# Recognition of a Cylindrospermopsis winged helix-turn-helix regulator by a nanobody

An asparagine near the end of a helix marked this site on a winged helix-turn-helix transcriptional regulator from Cylindrospermopsis. Two loops of the starting nanobody, CDR2 and CDR3, converged on it with hydrogen bonds, while CDR1 and CDR2 covered a largely nonpolar patch alongside. All structures and binding effects described here, however plausible, were computed rather than measured.

Target sequence: MPTSLHTTSYLMAQTFHALSDPIRIAVIELLRHRELCVCDLCNALGISQSKLSFHLKILKQTSLVVNRQEGRWIYYSLNLGQFQILEQYLQDIRVNSPVLPLTSFCE

Starting nanobody: EVQLVESGGGLVQTGDSLRLSCAASGSISRPYSMAWFRQAPGKQRELVARVILDWLTQYADFAKVRFTISRDTAKQTVYLQMSSLRPEDTAVYYCAVFEGSRRYWGQGTQVTVSS

Numbering is sequential along each chain and follows no antibody scheme. Every mutation was in the binder, and each variant was built on and compared with the baseline, the best design up to that point.

## 1. Q58->R

Q58 in CDR2 hydrogen-bonded to the backbone of target L45. With arginine there, the complex was predicted to form more readily, and this variant became the baseline. R58 bonded to the backbones of both target L45 and G46. Its guanidinium group probably suited the exposed carbonyls at this helix end well enough to outweigh the like charge of nearby target K51.

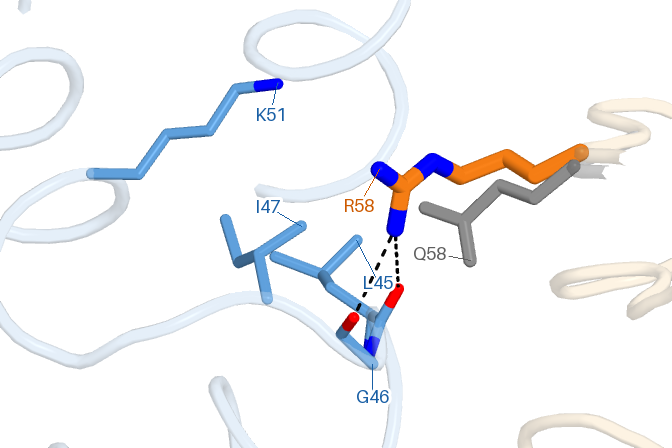
Q58->R, with the old side chain gray, the new one orange, and target L45, G46, I47 and K51 blue. Throughout, dashed lines are the polar contacts of just the one model drawn; the text follows the consensus of the predictions, so the two can differ.

## 2. Y32->W + L53->P + F98->Y

Y32 in CDR1 lay against target L30, L36 and A44, L53 in CDR2 against target A26, E29 and L30, and F98 in CDR3 against target N43. Next to the baseline, the variant bound far worse in the prediction and could not be reliably placed. Proline may have distorted CDR2, or tryptophan crowded the interface, but neither was tested alone.

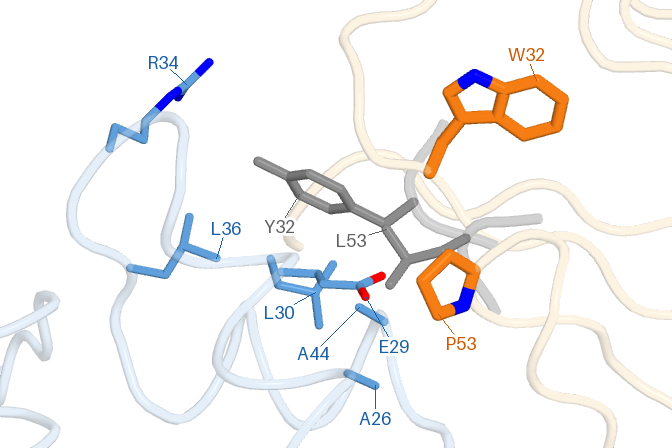
Y32->W + L53->P, laid onto the baseline pose, near target A26, E29, L30, L36 and A44.

## 3. R30->Y + R50->L + L53->V

R30 in CDR1 had no stable partner. R50 in CDR2 bonded to the target's N43 backbone and touched its L45 and G46, while binder L53 covered target A26, E29 and L30. The mutations were predicted to reduce affinity sharply. Y30 engaged target H33, but L50 lost the hydrogen bond, V53 reached only target L30, and binder Y32 lost its packing. The new contacts apparently could not compensate.

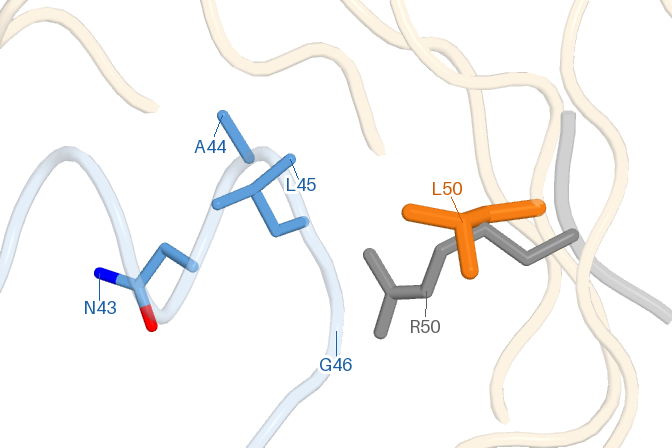
R50->L beside target N43, A44, L45 and G46.

## 4. R50->L

Here only R50, the partner of the target's N43 backbone, was replaced. This alone severely impaired modelled binding. L50 touched just target L45, and binder Y32 again left its patch as binder P31 met target H33. The arginine's hydrogen bond, which a leucine side chain cannot supply, probably helped hold the wider interface in register.

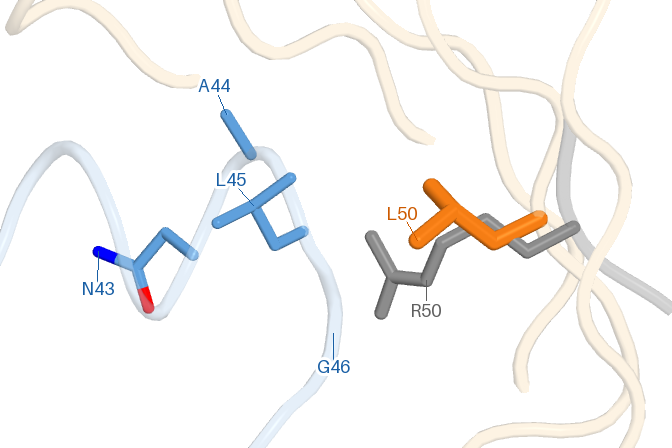
R50->L with target N43 through G46.

## 5. I28->L + R58->E + R103->T

I28 in CDR1 had no lasting contact, R58 bonded to the target backbone at L45 and G46, and R103 in CDR3 grazed target N43. The result was a much weaker predicted binder, with no dependable pose. Glutamate cannot donate hydrogen bonds to carbonyls, a plausible cause, although the other mutations may have contributed.

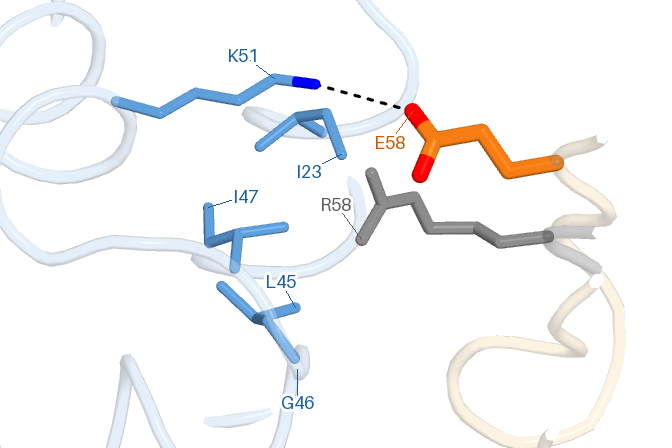
R58->E near target I23, L45, G46, I47 and K51.

## 6. G100->L

G100 in CDR3 bonded through its backbone to target N43. Modelled in the complex, the leucine variant seemed no different as a binder and was not retained. L100 kept that bond and rested on target D40, while binder R103 gained a hydrogen bond to target N43. There was apparently room for a side chain, but little reward.

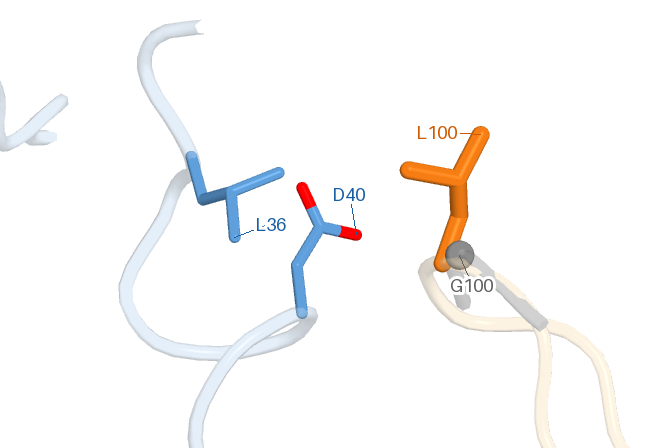
G100->L beside target L36 and D40.

## 7. I28->L + R30->Y + R58->E

Binder I28 and R30 lacked steady partners, whereas R58 held the target backbone at L45 and G46. After these mutations, the complex was expected to form far less readily. No clear binding geometry emerged. Losing the arginine's bonds was again the simplest explanation, though I28->L accompanied the charge reversal both times.

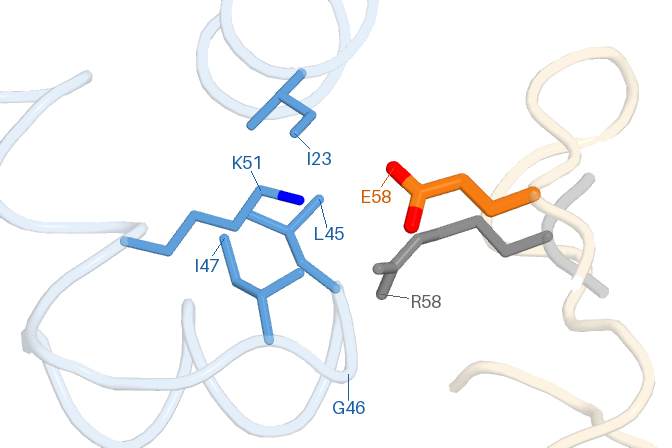
R58->E among target I23, L45, G46, I47 and K51.

## 8. L53->R + R103->K

Binder L53 sat on target A26, E29 and L30, and R103 brushed target N43. The variant was computed to bind far worse than the baseline, and its position was uncertain. Since the lysine exchange was conservative, the likelier cause was a long, charged arginine displacing close nonpolar packing.

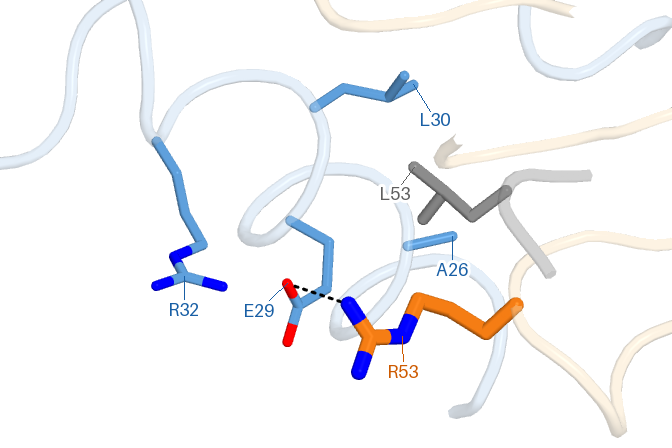
L53->R near target A26, E29, L30 and R32.

## 9. I52->V

I52 in CDR2 leaned on target L45. Valine was predicted to preserve affinity, and the baseline stood. V52 touched both target A44 and L45, suggesting that a slightly smaller branched side chain could do the same job.

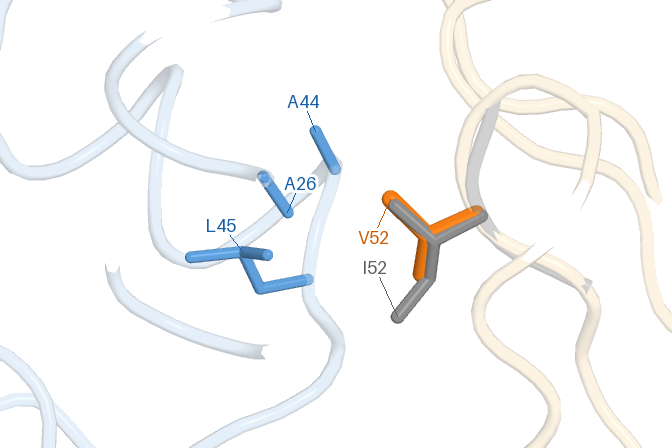
I52->V beside target A26, A44 and L45.

## 10. S33->N + E99->Y + R102->Y

S33 in CDR1 bonded to the backbone of target A44. In CDR3, E99 skimmed target N43 and R102 bonded to it through the main chain. Predicted binding fell steeply, leaving no trustworthy pose. Asparagine may have been too large for the serine's place, but its effect could not be separated from that of the tyrosines.

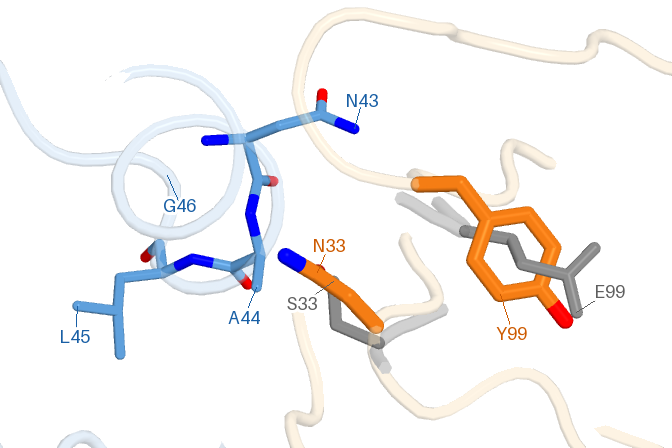
S33->N + E99->Y, laid onto the baseline pose, with target N43 through G46.

## 11. R30->K

Binder R30 made no persistent contact with the target. The lysine variant was a comparable predicted binder and was not carried forward. K30 also found no partner, although binder R103 gained a hydrogen bond to target N43. Exchanging positive side chains outside the interface presumably changed little.

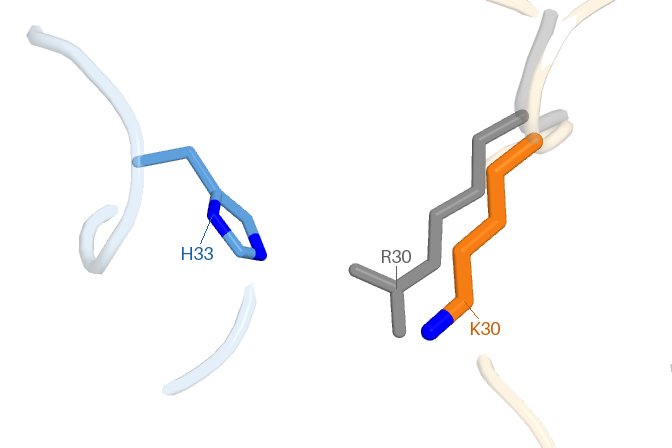
R30->K with target H33.

## 12. R30->Q + I52->F + S101->R

Binder R30 was unengaged, I52 touched target L45, and the backbone of S101 in CDR3 bonded to target D40. In the model, this variant seemed a much weaker binder and had no settled placement. Added bulk at position 52 or 101 may have kept the loops from seating.

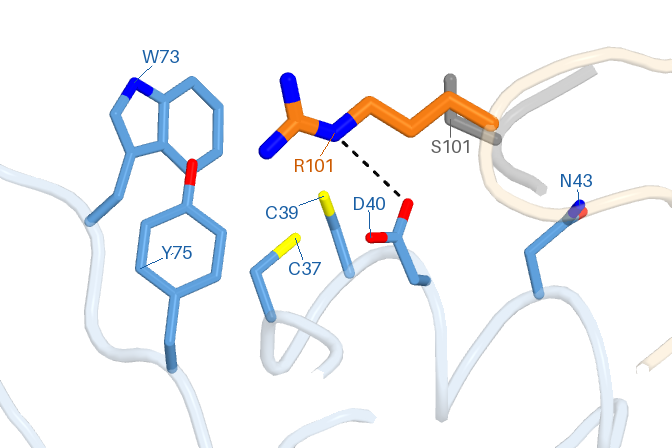
S101->R near target C37, C39, D40, N43, W73 and Y75.

## 13. Y32->D + L56->F + G100->L

Binder Y32 contacted target L30, L36 and A44, L56 in CDR2 touched target P22, and the G100 backbone bonded to target N43. With all three mutations, the complex was predicted to form more readily, and the variant became the baseline.

D32 still touched target L30 and A44, F56 spanned target P22 and I23, and L100 kept the backbone bond. The ring's broader nonpolar coverage may have helped, as may an acidic group near target R34. Neither was isolated, and G100->L alone had been neutral.

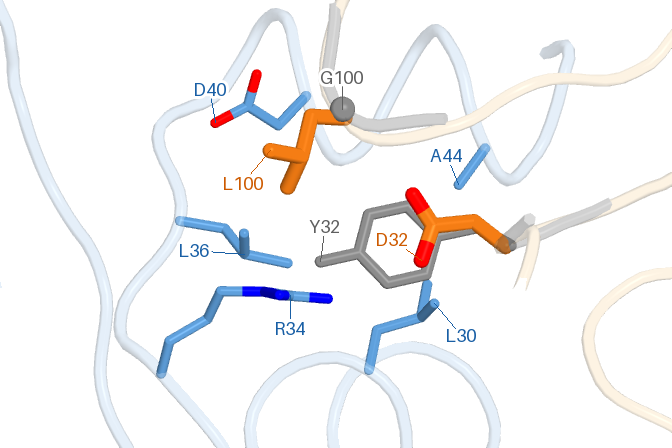
Y32->D + G100->L with target L30, R34, L36, D40 and A44.

## 14. W55->M

W55 in CDR2 covered target P22, I25, A26 and E29 and hydrogen-bonded to the last. Next to the new baseline, the methionine variant was predicted to bind far worse. M55 touched only target E29. Binder L53 lost target A26, and binder F56 shifted from target I23 to I25. The broad, rigid indole probably supported its neighbors besides supplying its own contacts.

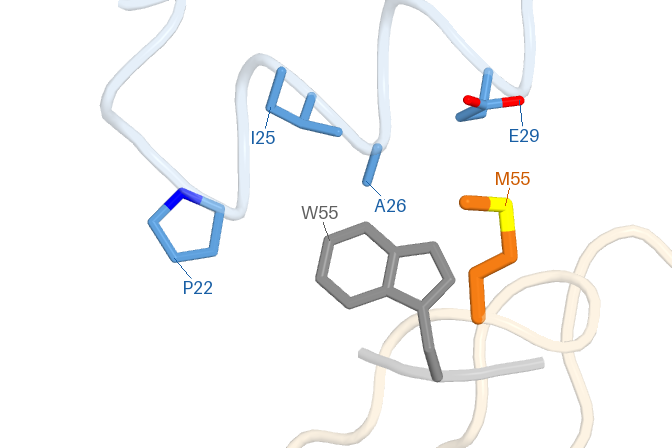
W55->M beside target P22, I25, A26 and E29.

## 15. W55->Y + R58->L + S101->L

Binder W55 lay along the target helix from P22 to E29, R58 bonded to target L45 and G46, and S101 to target D40. Together the mutations were predicted to reduce affinity greatly, and no reliable complex emerged. A smaller ring and the loss of the arginine's donors plausibly weakened two anchors at once.

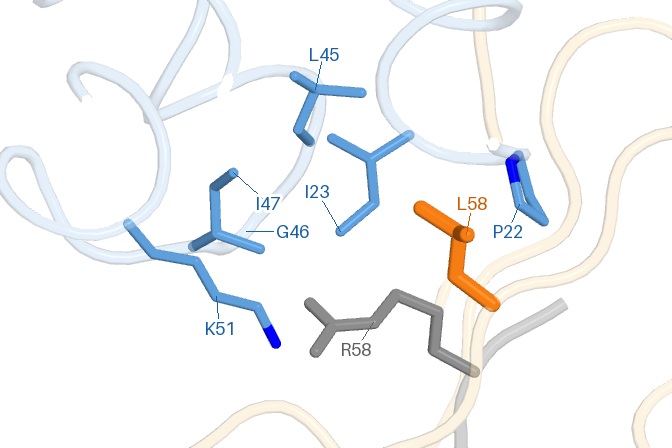
R58->L near target P22, I23, L45, G46, I47 and K51.

## 16. I52->D + F98->Y + R103->S

Binder I52 rested on target L45, while F98 and, marginally, R103 touched target N43. The combination badly impaired computed binding and left the pose undefined. Burying aspartate against leucine would be costly, although F98->Y had also appeared in an earlier, much weaker variant.

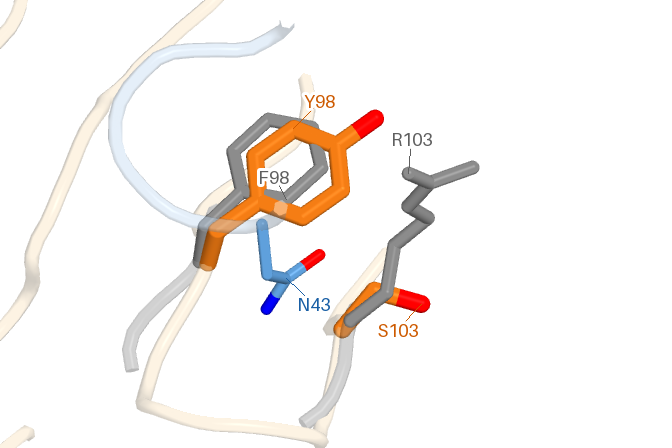
F98->Y + R103->S, laid onto the baseline pose, beside target N43.

## 17. I52->V + R102->S

Binder I52 contacted target L45, and the R102 backbone bonded to target N43. The variant was a comparable binder by prediction, so the baseline remained. Both contacts survived, and binder F56 additionally reached target L45. Serine was probably tolerated because the bond at position 102 came from the main chain.

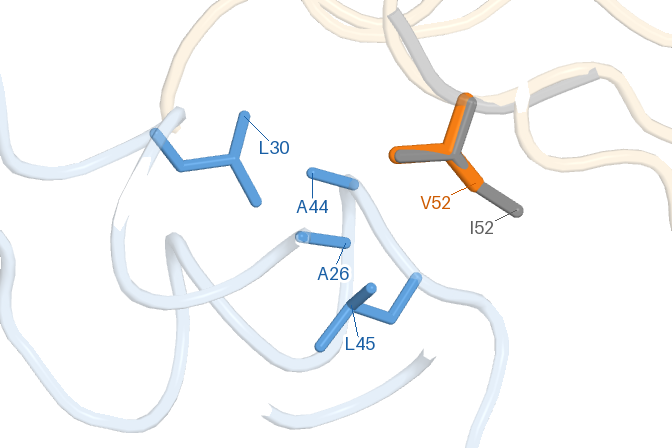
I52->V with target A26, L30, A44 and L45.

## 18. R30->N + I52->V

Binder R30 had no regular partner, and I52 lay against target L45. Modelled with the target, this variant seemed a stronger binder and became the baseline. N30 stayed unengaged, V52 kept its contact, and binder F56 again reached target L45. Because the preceding variant gained the same contact without benefit, the contacts did not explain the improvement.

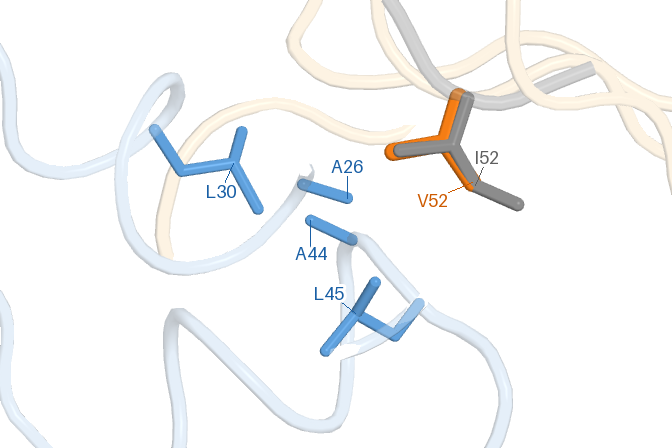
I52->V near target A26, L30, A44 and L45.

## 19. D32->R + L53->E + F56->L

In the baseline, binder D32 touched target L30 and A44 and formed a salt bridge with target R34. Binder L53 covered target A26, E29 and L30, and F56 covered target P22, I23, A26 and L45. The mutated complex was predicted to form far less readily, with no credible pose. Likely contributors were arginine near target R34, glutamate near target E29 and the loss of the ring.

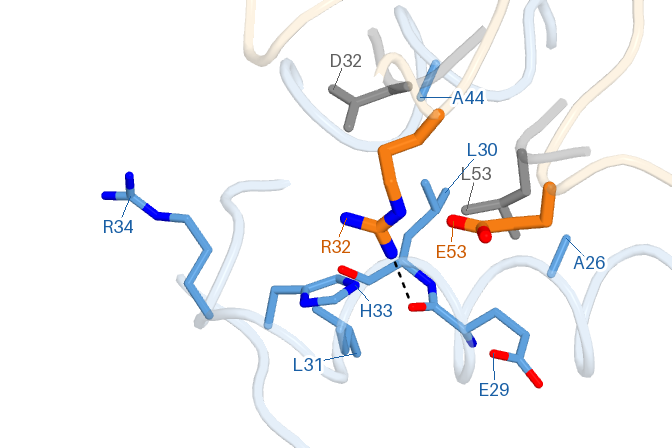
D32->R + L53->E with target A26, E29, L30, R34 and A44.

## What the target favored

The best design was variant 18, carrying R30->N + Y32->D + I52->V + L56->F + Q58->R + G100->L. It was predicted to bind far better than the starting nanobody, and its interface was modelled with confidence.

Final nanobody: EVQLVESGGGLVQTGDSLRLSCAASGSISNPDSMAWFRQAPGKQRELVARVVLDWFTRYADFAKVRFTISRDTAKQTVYLQMSSLRPEDTAVYYCAVFELSRRYWGQGTQVTVSS

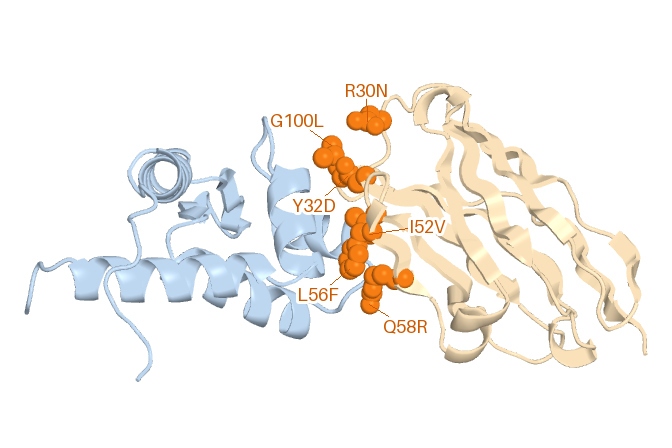
The final complex, with the target pale blue, the binder pale orange, and side chains that differ from the start as orange spheres.

The predictions favored an interface carried by CDR2. Its nonpolar face suited valine or isoleucine at 52, leucine at 53, tryptophan at 55 and probably phenylalanine at 56, covering the target's P22 to L30 helix and L45. Arginines at binder positions 50 and 58 supplied hydrogen bonds to the target backbone at N43, L45 and G46. Single mutations supported R50, W55 and R58 most directly.

Around this core, the favored binder placed D32 near target R34, a small S33 against target A44, and the CDR3 backbone along target D40 and N43. Binder positions 30, 100 and 102 tolerated some variation. The predictions disfavored leucine at 50 and methionine at 55. On the less certain evidence of combined mutations, they also disfavored charge or bulk at 52, charge, proline or a shorter side chain at 53, and loss of the hydrogen-bond donor at 58.